# Nanobody substitutions against a Streptomycetaceae DUF1918 domain-containing protein

Target sequence: MQRVMQTLEVMPDGVRRGDVIAVGGIPHRVRDVRELRGRRKRLEFEDGNVFVLGPWVAVKVARDRNAGGGPVRHWR

Starting nanobody, numbered sequentially along the chain: QVQLVESGGGSVQAGGSLRLSCAASGTTSSIKVMGWFRQAPGKEREGVAALYPEFGYTYYADSVKGRFTVSLDNAKNTVYLQMNSLKPEDTALYYCAASRRLINFRKDEDKYDYWGQGTQVTVSA

Modelled complex:
């Protein structure tokens, strides 16, 4: 099943589990988001890699358009 | 072993549209990224668009952003490149490529494992 993805620019507080972020030009899916001191965000990716965002750095994420909490459609 | 076959090229006037297809066969479940590249006469080959199937993630060169769309039909193992608002500078031989590794679409061109034969796109003024 193919996901329907949309690209958003978000501040670190807007990053969600399941978002896809390119780091060094390679996509990673966010598995966990944890706040650190100074309003920084620690992103753990599904591959175990970690990336730390500063509090005022907008990032582009790709997000499943259907990841809004509504009924899951057969990712049509 | 993966084989890639492009189709859909042709001639069109500026402002027109074309859809390229890249049909993949063989051990296609191993593919981590599929990219579209193009090479105009006398120019270096350049990346145009890429799709990372595992992530549903797509990338576009700035020169085509907003005009070209890459998509995947998993049932047919086919990647499409929809090209709208074509310009003469889009004239090139277009190639489909795939890698078994999760690589940087633009910087790791030398790490694509499989390449198609290319399909010609010609855009006249």
């Amino acid at each position: 099943m193919q996901r329907v993805m949309q690209t958003l620019e978000v501040m670190p507080d807007g990053v969600r589990r399941g978002d896809v972020i390119a780091v060094g030009g390679i996509p990673h899916r966010v598995r966990d988001v944890r706040e650190l001191r100074g309003r920084r965000k620690r992103l753990e990716f599904e591959d175990g890699n970690v990336f730390v965002l500063g509090p005022w750095v907008a990032v582009k994420v790709a997000r499943d358009r259907n990841a809004g909490g509504g009924p899951v459609r057969h990712w049509r | 072993q993966v084989q890639l076959v492009e189709s859909g090229g042709g001639s069109v006037q500026a402002g027109g549209s074309l859809r390229l297809s890249c049909a993949a066969s063989g051990t296609t479940s191993s593919i981590k990224v599929m990219g579209w590249f193009r090479q105009a006469p006398g120019k270096e080959r350049e990346g145009v668009a890429a799709l990372y199937p595992e992530f549903g993630y797509t990338y576009y060169a700035d020169s085509v952003k907003g005009r070209f769309t890459v998509s995947l039909d998993n049932a047919k193992n086919t990647v499409y490149l929809q090209m709208n608002s074509l310009k003469p500078e889009d004239t090139a031989l277009y190639y489909c490529a795939a890698s078994r590794r999760l690589i940087n679409f633009r910087k790791d061109e030398d790490k694509y494992d499989y390449w198609g034969q290319g399909t010609q796109v010609t855009v006249s003024a």

All structures and outcomes here come from computation, and no affinity was measured.

## 1. N104M

N104M was predicted to destabilize the complex severely relative to the starting design, our first reference. In CDR3, N104 had hydrogen-bonded to the backbone of target G24 and rested against G25, whereas the mutant had no reliable docking geometry. A glycine loop offers mostly exposed backbone, which probably suits a compact polar group better than a long, greasy methionine.

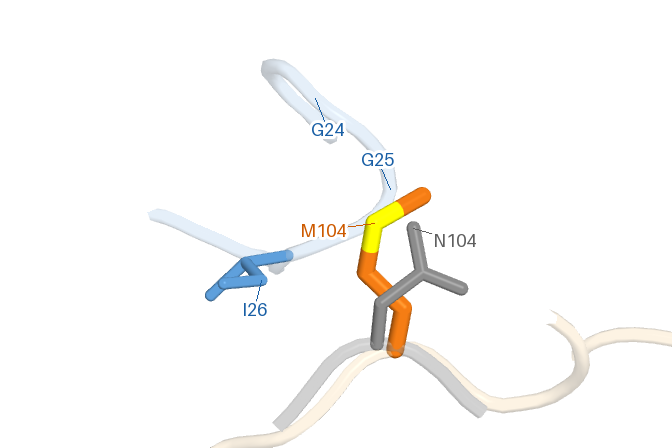
N104M overlaid on the reference pose near target G24, G25 and I26, with the old side chain gray, the new one orange and target residues blue. Dashes in these pictures mark polar contacts in a single prediction; the text counts only contacts that most of the models share.

## 2. Y57I+L102F+I103F+N104Q

This mutant badly underperformed the reference in silico and could not be placed with confidence. In CDR2, Y57 had covered target V20, P27 and A62, while in CDR3, L102 had lain against target I26 and I103 had only grazed G25 and I26. Shrinking the tyrosine while enlarging those CDR3 residues and N104 may have spoiled the fit, but the individual costs could not be separated.

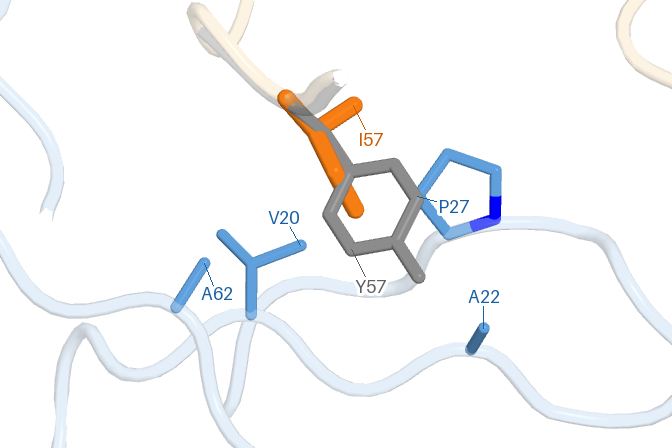
Y57I overlaid on the reference pose, with target V20, A22, P27 and A62.

## 3. E54Y+Y57S+I103Y+F105N

The predicted effect of these substitutions was strongly negative, and no dependable pose emerged. Binder E54 had contacted target R29 through a backbone hydrogen bond, and I103 and F105 had been peripheral. Y57S was a plausible culprit, since serine cannot cover a nonpolar patch as a ring does, though it was not tested alone.

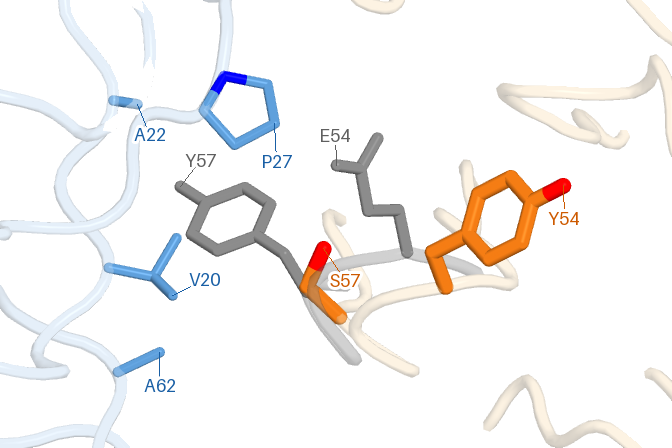
Y57S and E54Y overlaid on the reference pose, with target V20, A22, P27 and A62.

## 4. G56S+N104D+R106E+E109I

By the model, this mutant was about as likely to bind as the reference, which stayed in place. In CDR2, G56 had merely brushed target M5, and serine now leaned on R3 and M5. Binder positions 106 and 109 made no persistent contact before or after.

D104 still sat against target G25 but lacked the hydrogen bond to G24. Aspartate is nearly the same shape as asparagine, so size and polarity may have mattered more than that bond, unless another substitution offset a loss.

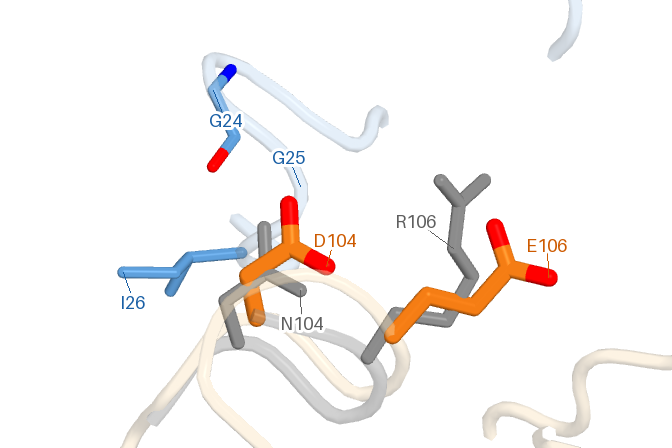
N104D and R106E, with target G24, G25 and I26.

## 5. G56R

G56R was predicted to stabilize the complex greatly and became the reference. Where glycine had hardly reached the target, arginine packed against Q2 and M5, hydrogen-bonded to the backbone of R3 and formed a salt bridge with D64. Its main chain also bonded to that of target M5.

The effect spread along the binder: the P53 backbone bonded to target Q2, T58 packed against V4, and framework L72 made a main-chain hydrogen bond with Q2. Arginine's long stem and charged tip seem to have pinned down the target's N-terminal segment, letting other residues engage it.

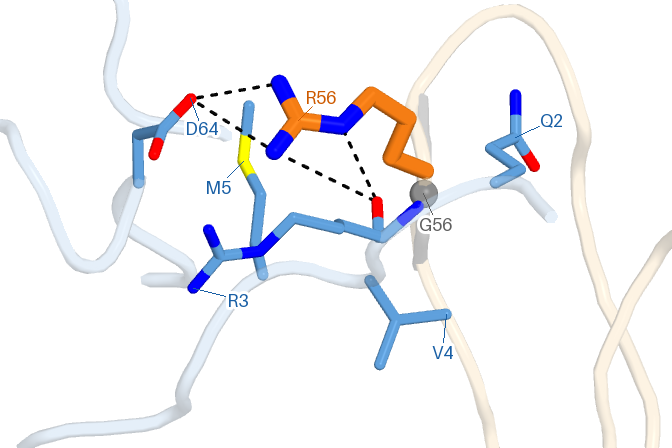
G56R, with target Q2, R3, V4, M5 and D64.

## 6. E54H

With E54H, the predicted effect was essentially neutral, and G56R remained the reference. Histidine kept the backbone hydrogen bond to target R29 and added a side-chain bond to it. The extra contact brought no evident benefit, perhaps because it came at the cost of a negative charge near that arginine.

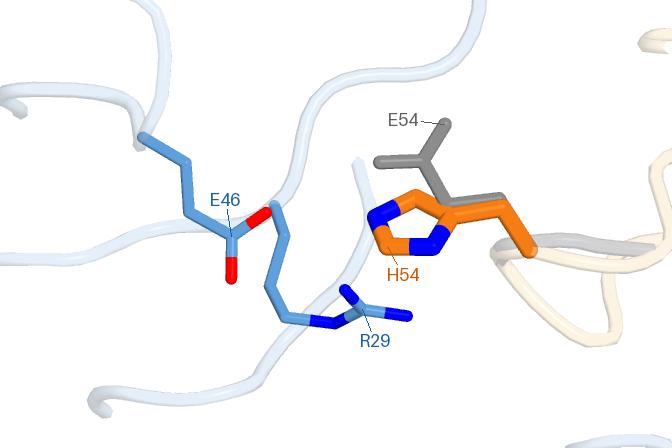
E54H, with target R29 and E46.

## 7. L51T+E54D+F55Y+I103M

This combination was much less likely to bind, by the model, although most contacts survived. Binder D54 kept the backbone bond to target R29, Y55 lay across V20, P27, H28 and R29 just as F55 had, and M103 remained peripheral. T51 lost leucine's light touch on target Q2 and V4, and binder T58 came away from V4. A looser hold on the N-terminus may have contributed, but the contacts did not fully explain so large a drop.

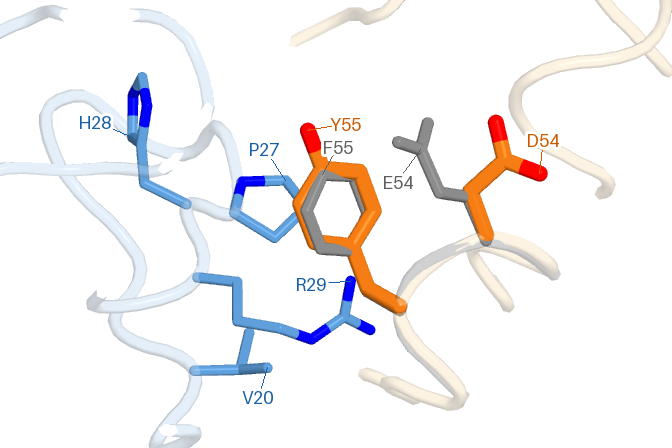
F55Y and E54D, with target V20, P27, H28 and R29.

## 8. L51I+Y52F+F55M+R56S

In silico, this mutant fell far short of the reference and had no trustworthy pose. Serine could not reproduce R56's salt bridge to target D64, and methionine replaced the flat F55 ring with a flexible chain. Either could have outweighed the milder changes at binder L51 and at Y52, which had rested on target P27.

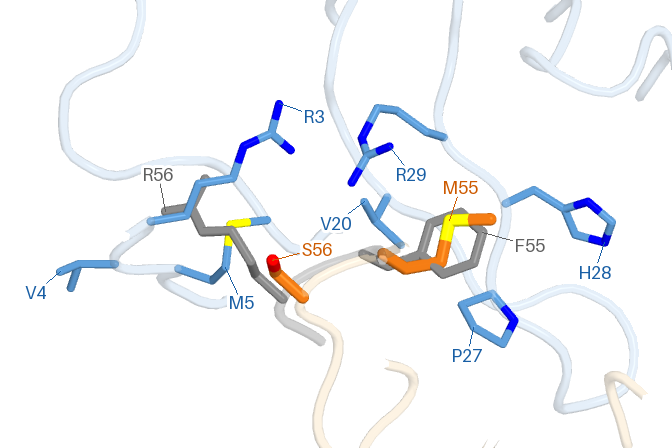
F55M and R56S, with target R3, V4, M5, V20, P27, H28 and R29.

## 9. E54H+S99A+R106E+Y112F

Together, these substitutions outperformed the reference in silico and were carried forward alongside G56R. H54 kept the backbone bond to target R29 and now made side-chain hydrogen bonds to both R29 and E46. Binder L102 extended its packing from target I26 to P27.

CDR3 positions 99, 106 and 112 had no lasting target contact in either form, so any contribution was presumably indirect, through loop shape or overall charge. Since E54H alone had been neutral, no single substitution could be credited.

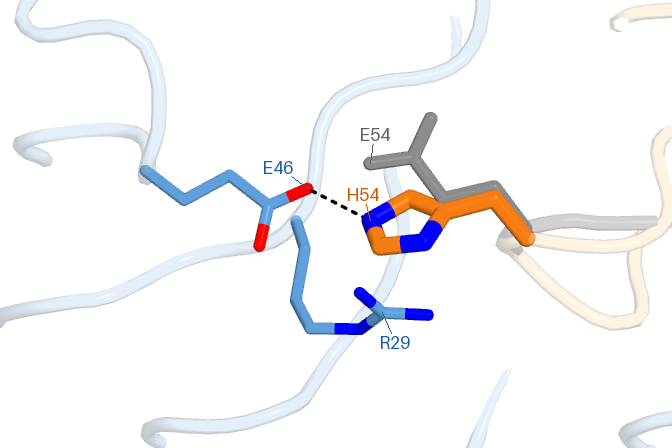
E54H, with target R29 and E46.

## 10. Y57R

Y57R had a sharply negative predicted effect and left the nanobody without a convincing pose. This single change isolated the tyrosine that had covered target V20, P27 and A62. Those hydrocarbon side chains offer a broad ring good packing but give arginine no counter-charge, which probably explains the loss.

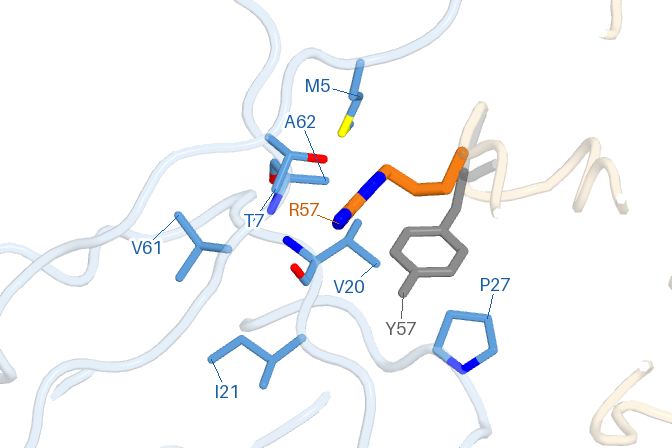
Y57R overlaid on the reference pose, with target M5, T7, V20, I21, P27, V61 and A62.

## 11. L51F+R56I+L102F+N104S

The model made this mutant far less likely to bind and found no well-defined complex. Isoleucine lacked the charged, hydrogen-bonding tip that R56 had presented to target R3 and D64. Binder positions 51 and 102 also gained bulk, and position 104 lost its amide beside target G24, so several causes were possible.

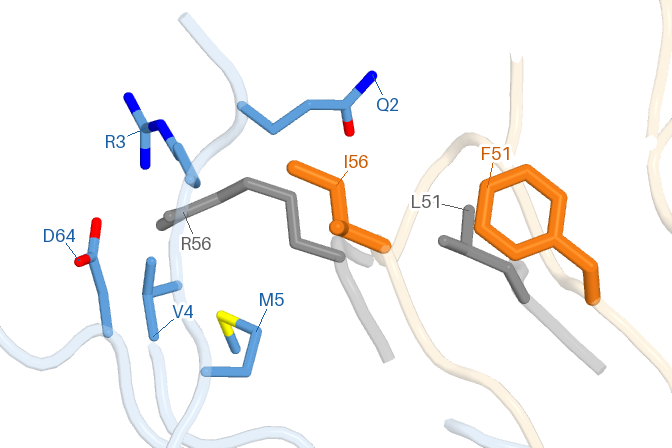
R56I and L51F, with target Q2, R3, V4, M5 and D64.

## 12. N104A

A large predicted destabilization followed N104A, with the docking again uncertain. Alanine could neither supply the side-chain bond to target G24 nor offer as much surface to G25. Both a smaller and a larger nonpolar residue had now fared poorly alone, while aspartate had been tolerated in combination. The site appeared to favor a polar side chain of about asparagine's size.

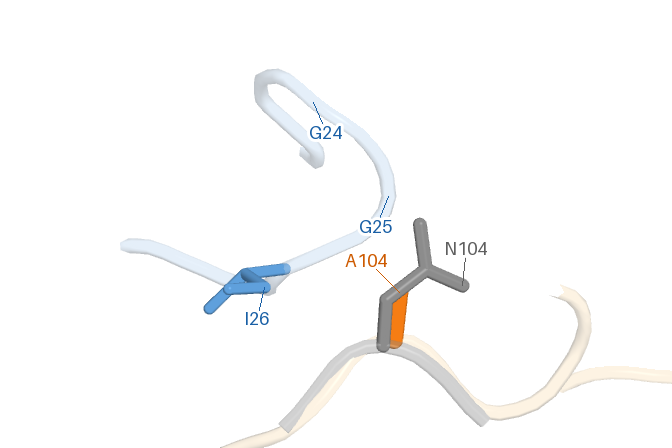
N104A overlaid on the reference pose, with target G24, G25 and I26.

## 13. P53H

P53H underperformed the reference by a wide margin in silico. The backbone of this CDR2 proline had bonded to target Q2, but histidine made no stable contact. Elsewhere, binder H54 lost its bond to target E46, framework D73 left M1, and L102 left I26. Such scattered losses suggested that proline's rigidity had shaped CDR2 and helped seat the whole nanobody.

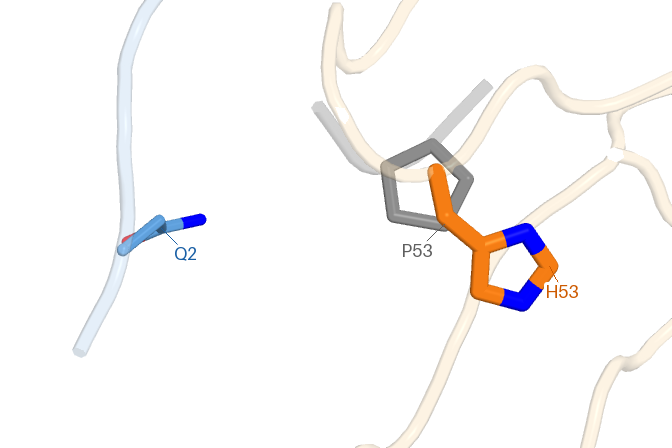
P53H, with target Q2.

## 14. H54Y+F55Y+R56Q+Y57F

These CDR2 substitutions were predicted to destabilize the complex substantially. Binder Y54 bonded to target E46 but no longer to R29, Y55 preserved phenylalanine's contacts, and F57 kept V20 and P27 while trading A62 for A22.

Q56 still packed against target R3 and M5 but lost arginine's hydrogen bonds and salt bridge. The contacts of binder P53, T58 and L72 with the N-terminal segment vanished too. This looked like a reversal of G56R, making R56Q the leading suspect, though not an isolated one.

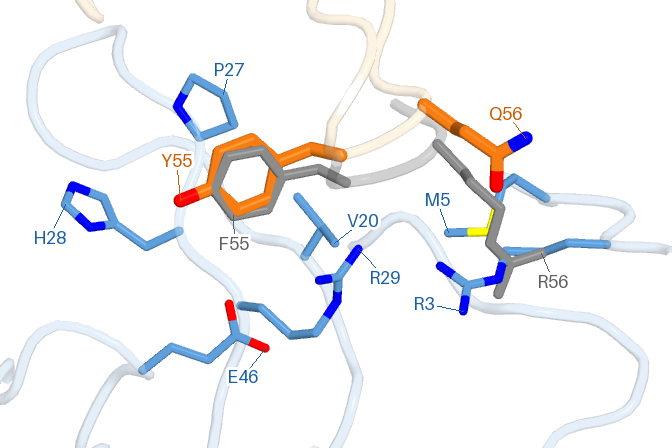
F55Y and R56Q, with target R3, M5, V20, P27, H28, R29 and E46.

## 15. L51Y+F55W+Y57F+L102M

The predicted effect of this set was heavily negative, and its pose was unresolved. Binder F55, Y57 and L102 had all converged on target P27, and each was altered while position 51 grew larger. The replacements stayed largely hydrophobic, hinting that precise shape mattered here as well.

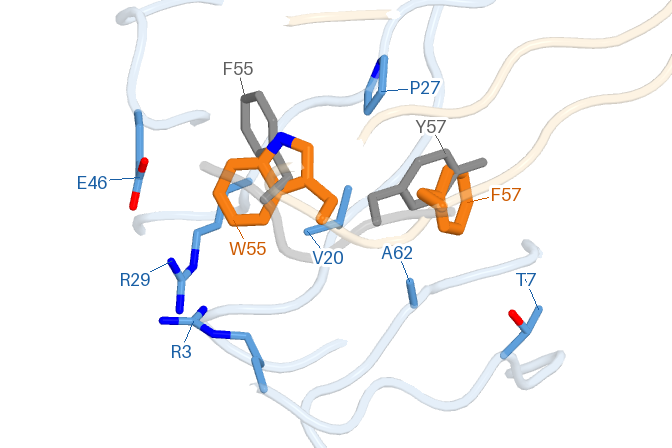
F55W and Y57F, with target R3, T7, V20, P27, R29, E46 and A62.

## 16. H54E

Reverting with H54E left the predicted stability about unchanged, and the reference kept its histidine. Glutamate retained the backbone bond to target R29, while the side-chain bonds to R29 and E46 disappeared, as did binder L102's contact with P27. Those contacts thus seemed dispensable, and histidine was unlikely to account by itself for the gain in mutant 9.

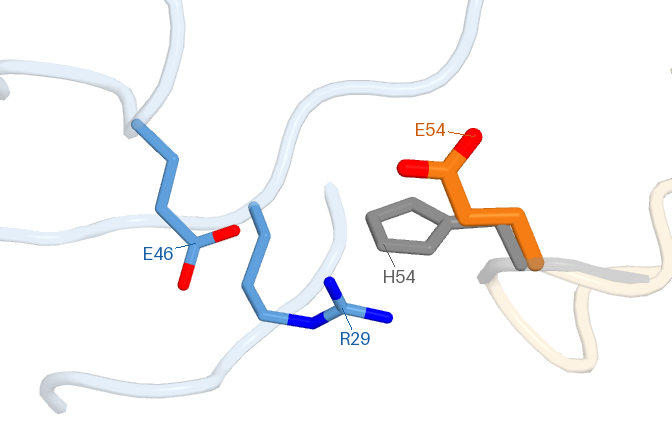
H54E, with target R29 and E46.

## What the target wants from a binder

The best design was mutant 9, carrying E54H+G56R+S99A+R106E+Y112F. It far outperformed the start in silico, although its predicted interface was only moderately confident.

Final sequence: QVQLVESGGGSVQAGGSLRLSCAASGTTSSIKVMGWFRQAPGKEREGVAALYPHFRYTYYADSVKGRFTVSLDNAKNTVYLQMNSLKPEDTALYYCAAARRLINFEKDEDKFDYWGQGTQVTVSA

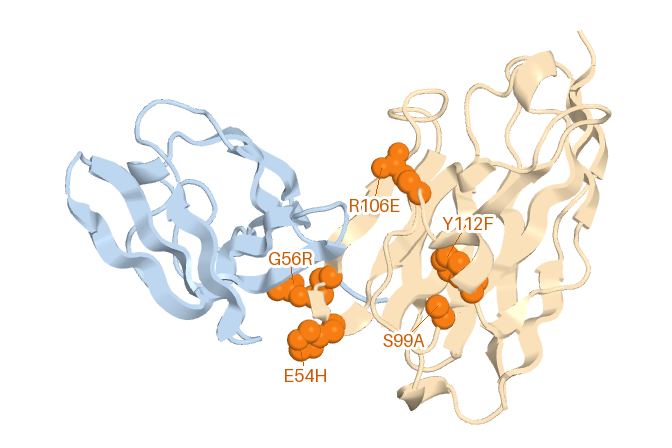
The final complex, with the target pale blue, the binder pale orange and side chains that differ from the start as orange spheres.

The predictions favored a binder that held the target's N-terminal segment. Arginine at binder position 56 gave the clearest gain, bonding to that segment's backbone and pairing with target D64. P53 and T58 supported it, while framework L72 engaged target Q2, and S71, D73 and Y80 packed against M1.

Around target V20 and P27, the model favored the original aromatic cluster of binder Y52, F55 and Y57, with L102 against I26 and P27. Of these, only Y57 was tested alone. At target G24 and G25, it preferred a compact polar residue at binder position 104, with asparagine best supported. Position 54 accepted either glutamate or histidine, both keeping the backbone bond to target R29.

The predictions argued against arginine at binder position 57, nonpolar residues at 104 and histidine in place of P53. Every mutant that replaced R56, F55, L51 or L102 also fared much worse in silico, though always with other substitutions present.